# Shaping a minibinder against a PTS EIIB domain

The target is a PTS EIIB type-1 domain-containing protein: MASKAEKIVAGLGGIDNIEEIEGCITRLRTEVSDPGLVDEAALKAAGAHGVVKMGTAIQVVIGTDADPIAAEIEDMM

The starting design is a 91-residue minibinder: SMRRKIEEFLADWLEFIQLVVREAKSLKEKRELLALTREIIQNDYKVFYDALVREAGEMTEEVKRNLEGLREGTQNLVNLIDSLIAEVDAQ

The two are predicted to dock like this:
Amino acid sequence: MASKAEKIVAGLGGIDNIEEIEGCITRLRTEVSDPGLVDEAALKAAGAHGVVKMGTAIQVVIGTDADPIAAEIEDMM
Amino acid sequence: SMRRKIEEFLADWLEFIQLVVREAKSLKEKRELLALTREIIQNDYKVFYDALVREAGEMTEEVKRNLEGLREGTQNLVNLIDSLIAEVDAQ
């Protein structure tokens, strides 16, 4: 019964792994502390259509609920 | 507005492409990330396009013009990536 936002946080390696997060239309733009904790399979199971990582910058294509999801995650931080 | 969202979508993807070019640690990594980014941009475009059509409800001439801008802008990003991959392959 975890929310979509909670599942995404888990896939990003937990709330303490997330340095920054911003919604951009259909995509979550994230900065993480340890990219090795990012679980792409978990993110896809949470509804991600695609994940691309460049160092600590993680892009998650999630759909048009990106802005409210980012807001929910920001509230957890 | 629909136009503002489209501009943001394209600008943010361009920013990520530039990040890959600037920060990749090897030609191999750069090529791999560019190819993956190309695939993901095309998927994200489809998600965004469908969402804009649903949000618009009515296919006015303004909506058609905006959607064409999204298609053209997305193609420009794909073309840029292809040019960058060609540059990597030439090195």
């Amino acid at each position: 019964m975890a929310s979509k936002a909670e599942k995404i946080v888990a896939g990003l390696g937990g709330i303490d792994n997330i340095e920054e997060i911003e919604g951009c239309i259909t995509r979550l733009r994230t900065e993480v502390s340890d990219p090795g904790l990012v679980d792409e399979a978990a993110l896809k199971a949470a509804g991600a259509h695609g994940v691309v990582k460049m160092g600590t910058a993680i892009q998650v294509v999630i759909g048009t609920d990106a802005d409210p999801i980012a807001a929910e995650i920001e509230d957890m931080m | 507005s629909m136009r503002r969202k489209i501009e943001e979508f394209l600008a943010d993807w361009l920013e990520f492409i530039q990040l890959v070019v600037r920060e990749a640690k090897s030609l191999k990594e750069k090529r791999e990330l560019l190819a993956l980014t190309r695939e993901i941009i095309q998927n994200d475009y489809k998600v965004f396009y469908d969402a804009l059509v649903r949000e618009a409800g009515e296919m006015t001439e303004e909506v058609k013009r905006n959607l064409e801008g999204l298609r053209e802008g997305t193609q420009n990003l794909v073309n840029l990536i292809d040019s960058l991959i060609a540059e990597v392959d030439a090195q």

The target offers a strand surface bearing V52, M54, Q59 and V61, a loop containing I25 and T26, two arginines, R27 and R29, and a helix carrying E40 and K44. The binder meets this site with its first two helices.

All structures and outcomes here are computed predictions, assessed at the interface, rather than measurements. Each mutant is made from and compared with the template, meaning the best design so far.

## The arginines and the target helix

Problem: Choose one label for D12→W with V47→W: beneficial, detrimental, or neutral.

Solution: Detrimental, by a large predicted margin. In the template, D12 on the binder's first helix touches target C24 and forms a salt bridge with target R29, while V47 on the second helix meets target H49. The mutant cannot be placed reliably, so its contacts are unknown. One or both tryptophans may be too bulky.

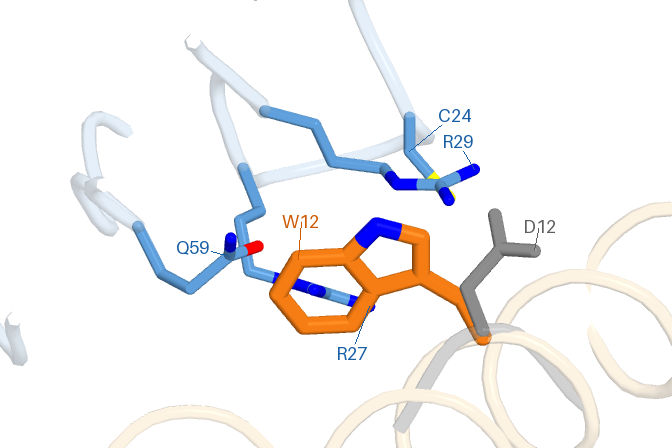
D12→W overlaid on the template's pose near target C24, R27 and R29, with the old side chain gray, the new one orange and target residues blue. The close-ups each come from a single predicted structure, whose polar contacts are dashed; a bond that most other predictions lack is treated as absent in the text.

Problem: Would the mutant with L36→K and I40→V bind the target less well than the template?

Solution: No, it is predicted to bind far better, and it becomes the template. On the binder's second helix, K36 keeps leucine's contact with target V52 and adds a salt bridge to target E40, despite the target's positive K44 nearby. Binder V40 still covers target G50 and V52 but leaves V51. The charge pair plausibly helps, though neither substitution is tested alone.

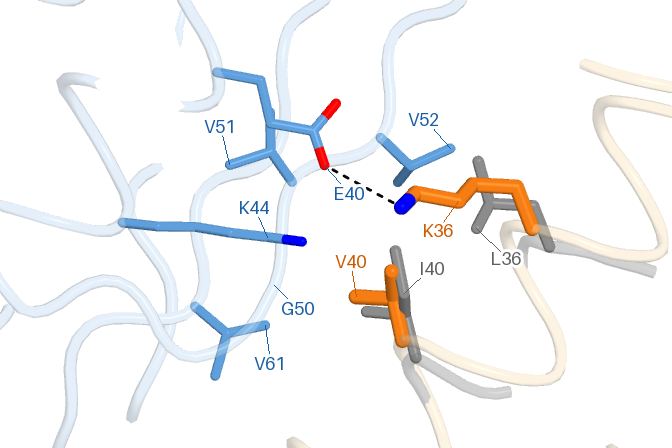
L36→K and I40→V beside target E40, K44, G50 and V52.

## The strand surface and neighbouring loop

Problem: How would F16→I with F48→V change the binder's engagement with the target?

Solution: It greatly weakens predicted engagement. The template's F16, on the first helix, lies against target V52, M54 and Q59, and its F48, on the second, covers target I25 and T26. No dependable arrangement emerges for the mutant, perhaps because losing both rings removes too much nonpolar surface.

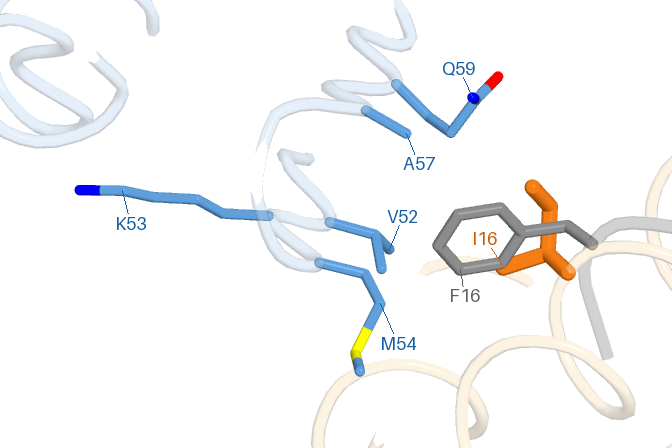
F16→I near target V52, M54 and Q59.

Problem: Tell me whether L19→Q with K36→F affects binding.

Solution: It seems to: modelled binding weakens. Binder Q19, on the first helix, touches target M54 as leucine does. Binder F36 lies against target V51 and V52 but cannot form the salt bridge to E40. Among other shifts, binder F16 loses target M54. Either loss could contribute.

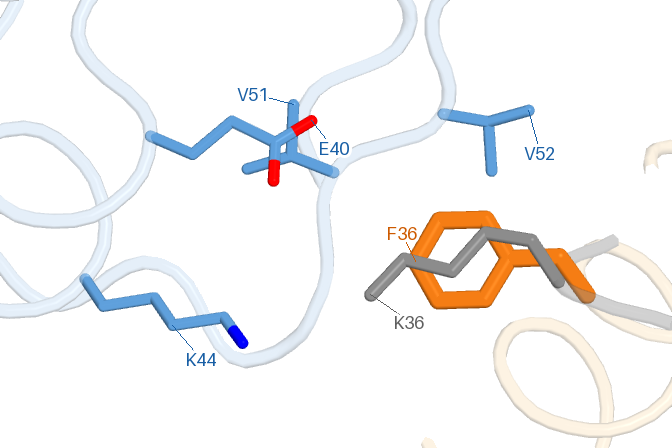
K36→F beside target E40, K44, V51 and V52.

Problem: Would F16→V with V47→L leave the design binding any differently from the template?

Solution: Yes, much more weakly, by prediction. Binder V16 reaches target Q59 but no longer V52 or M54, and binder L47 keeps target H49 but loses T26. Valine is probably too short to replace the ring, although position 47 may share the blame.

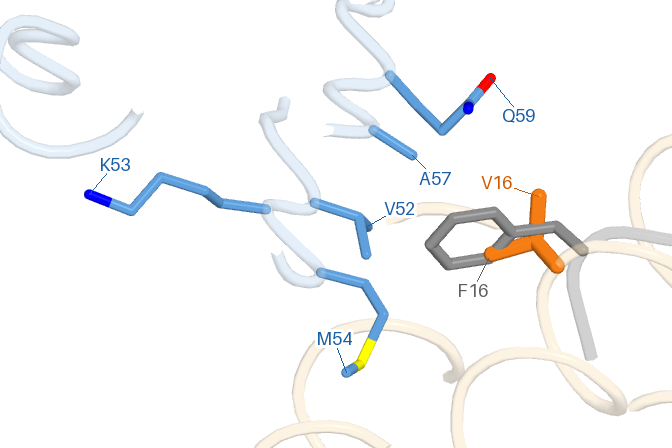
F16→V facing target V52, M54 and Q59.

Problem: Is the D44→S mutant an improvement over the template for binding?

Solution: No, it is a predicted step backward. At this second-helix position, serine preserves aspartate's hydrogen bond to target T26 and its contact with V61, so the local contacts do not explain the result. Losing a negative charge near target R27 may matter.

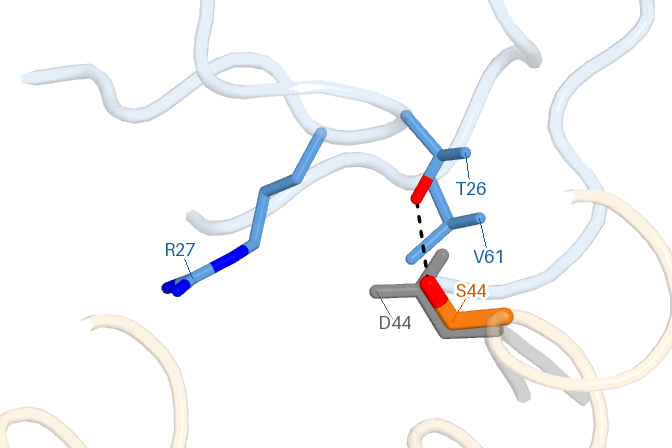
D44→S beside target T26, R27 and V61.

Problem: Which label fits T37→I with V40→T: beneficial, detrimental, or neutral?

Solution: Detrimental, as computed. On the binder's second helix, I37 rests against target V52, which T37 only grazes, and T40 retains valine's contacts with target G50 and V52. However, binder W13 loses target V52, and binder L19 loses target M54. A hydroxyl may be unwelcome on this nonpolar patch, or isoleucine may disturb the fit.

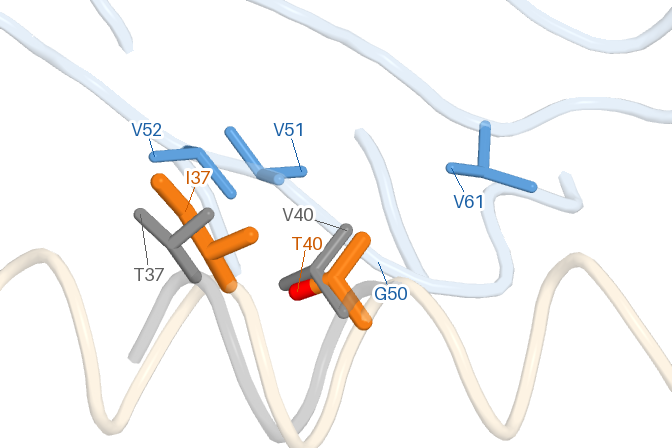
T37→I and V40→T near target G50, V51 and V52.

Problem: Would the mutant with E23→M and F48→V bind less well than the template?

Solution: Yes, it is expected to bind less well. Binder M23, on the first helix, meets target M54 as glutamate does. Binder V48 keeps target T26 but loses I25. Reduced cover of that hydrophobic loop residue is a plausible cause, though the substitutions are not separated.

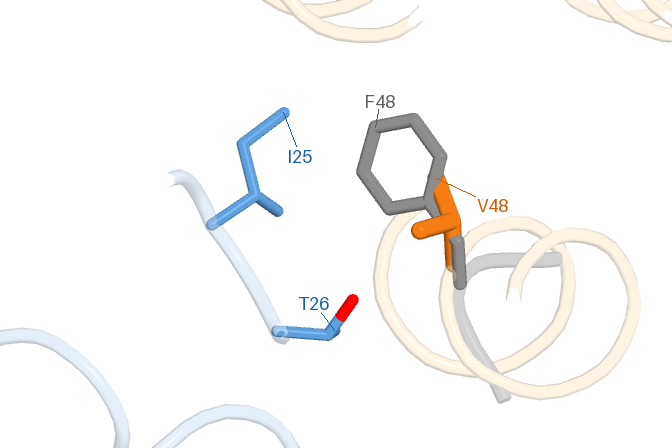
F48→V beside target I25 and T26.

Problem: How would L19→V change engagement with the target?

Solution: It leaves predicted engagement about unchanged, and the template keeps L19. The shorter valine only brushes target M54, and some contacts with target V52 and M54 disappear elsewhere. This suggests that leucine's closer contact with that methionine contributes little.

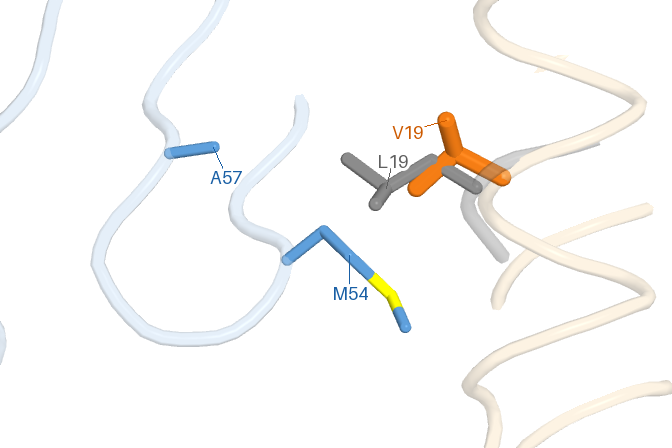
L19→V near target M54 and A57.

## Around target R27 and H49

Problem: Tell me whether D12→S affects binding.

Solution: It seems to: predicted binding improves greatly, and this mutant becomes the template. Binder S12 gives up aspartate's contact with target C24 and salt bridge with R29, and hydrogen-bonds to target R27 instead. Binder F16 also gains target K53. A small polar side chain may let the helix settle better, so a salt bridge is not automatically the best use of a position.

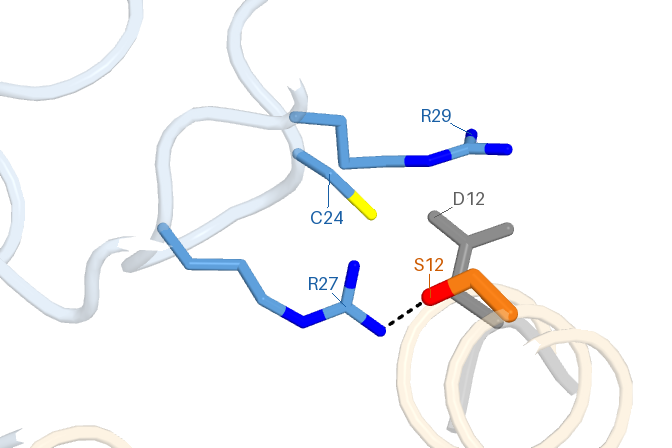
D12→S among target C24, R27 and R29.

Problem: Would D44→T with V47→Q leave the design binding any differently?

Solution: Yes, far more weakly, as modelled. In this template, binder D44 has both a hydrogen bond to target T26 and a salt bridge to R27. Threonine touches target T26 and V61 but makes neither bond. Binder Q47 gains a hydrogen bond to target H49 while losing T26, and binder F16 loses target K53 and M54. The new bond apparently cannot offset these losses.

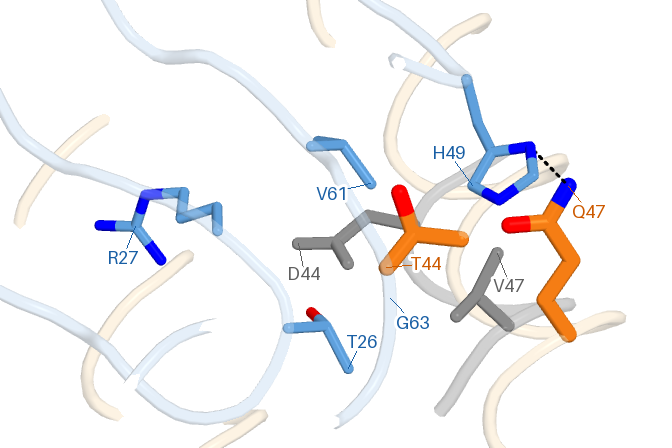
D44→T and V47→Q near target T26, R27, H49 and V61.

Problem: Is the mutant with S12→D and V47→L an improvement over the template?

Solution: No, it is a large step backward in predicted binding. Binder D12 trades the hydrogen bond to target R27 for the salt bridge to R29, and binder L47 keeps target H49 but loses T26. Undoing the favorable serine could explain much of the drop, leaving leucine's share uncertain.

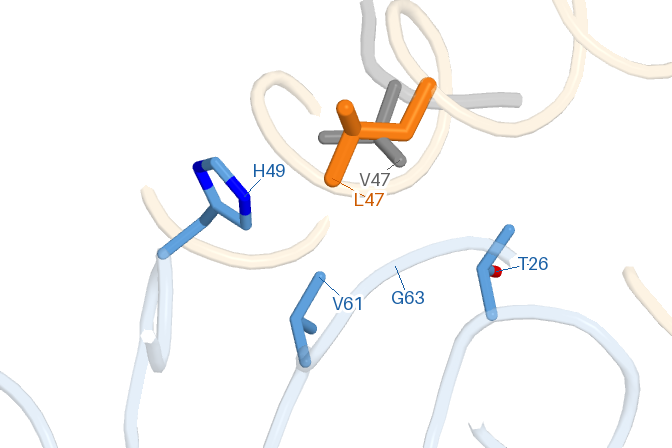
V47→L beside target T26 and H49.

## From target M54 across to I25

Problem: Choose one label for F16→L: beneficial, detrimental, or neutral.

Solution: Detrimental, by prediction. Binder L16 holds target V52 and Q59 but loses K53 and M54. Because this substitution comes alone, it suggests that hydrophobicity is not enough here, and that the ring's breadth matters for spanning the strands.

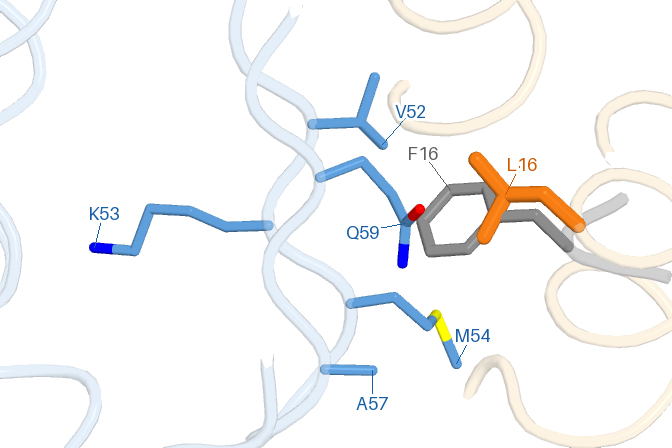
F16→L facing target V52, K53, M54 and Q59.

Problem: Would the mutant with E8→K and L33→V bind less well than the template?

Solution: No, it is predicted to bind better, and both substitutions enter the template. On the binder's first helix, K8 keeps glutamate's contact with target I25 and also lies against C24. On the second, V33 still meets target M54, which binder A24 and E29 now reach too. The smaller valine may let these neighbours approach, but either substitution could supply the gain.

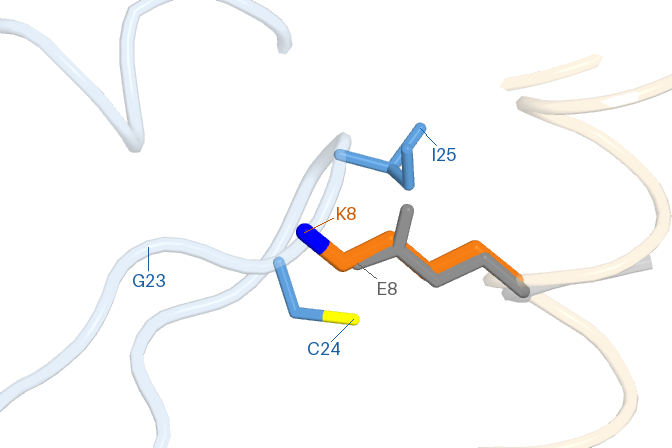
E8→K beside target G23, C24 and I25.

Problem: How would D44→W change engagement with the target?

Solution: It sharply weakens computed engagement. Binder W44 spreads over target H49, V61 and G63, but forfeits the hydrogen bond to T26 and the salt bridge to R27. Binder W13 and F16 also lose contacts, while K8 and S12 gain some. Added bulk seems a poor exchange for well-matched polar bonds.

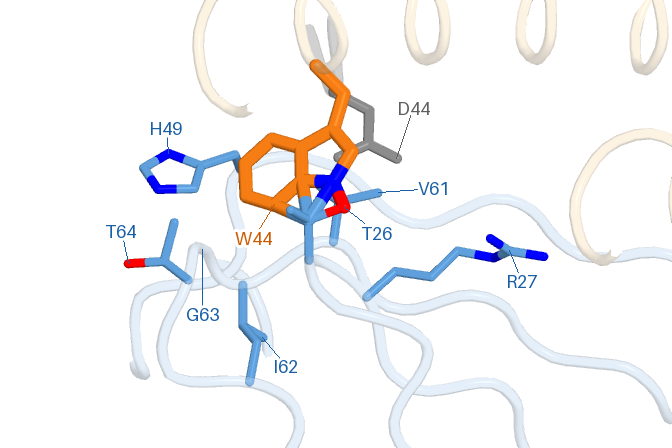
D44→W among target T26, R27, H49, V61 and G63.

Problem: Tell me whether K5→W affects binding.

Solution: It doesn't appear to in the prediction, so the template keeps K5. Both side chains reach from the binder's first helix to target I25, suggesting that lysine's hydrocarbon stem already provides enough contact.

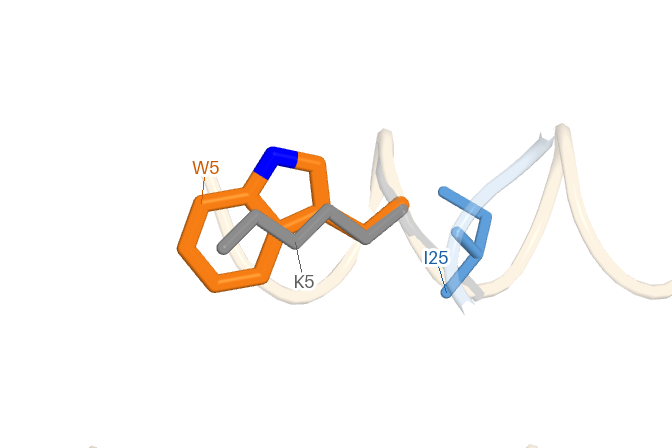
K5→W next to target I25.

## The whole interface

The best design carries E8→K, D12→S, L33→V, L36→K and I40→V. It has a confidently modelled interface and is predicted to bind far better than the start.

Its sequence is: SMRRKIEKFLASWLEFIQLVVREAKSLKEKREVLAKTREVIQNDYKVFYDALVREAGEMTEEVKRNLEGLREGTQNLVNLIDSLIAEVDAQ

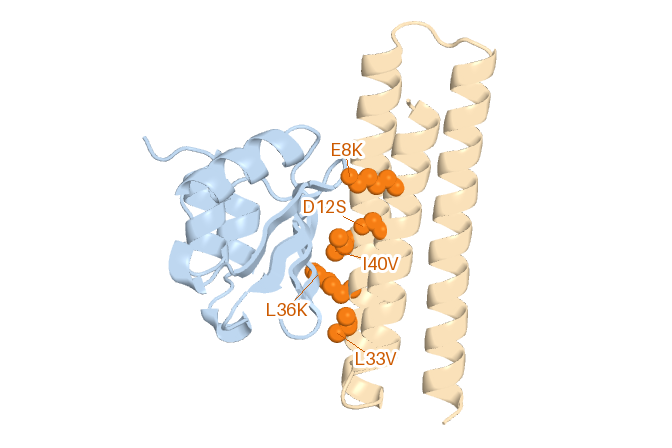
The final complex, with the target pale blue, the binder pale orange and side chains that differ from the start as orange spheres.

The predictions most clearly favor three binder residues: aromatic F16 across target V52, K53, M54 and Q59; small, polar S12 hydrogen-bonding to target R27; and acidic D44 joining target T26 and R27. Paired substitutions also support binder K36 opposite target E40, compact nonpolar V40 and V33 over the target's strands, and binder K8 and F48 against target I25. Binder positions 5 and 19 tolerate tryptophan and valine, respectively, without gain.

On the binder, the predictions disfavor smaller aliphatic side chains at 16, aspartate at 12, and loss of the carboxylate at 44. Tryptophan at 12, threonine at 40, valine at 48 and larger residues at 47 also look best avoided, although each appears only alongside another substitution.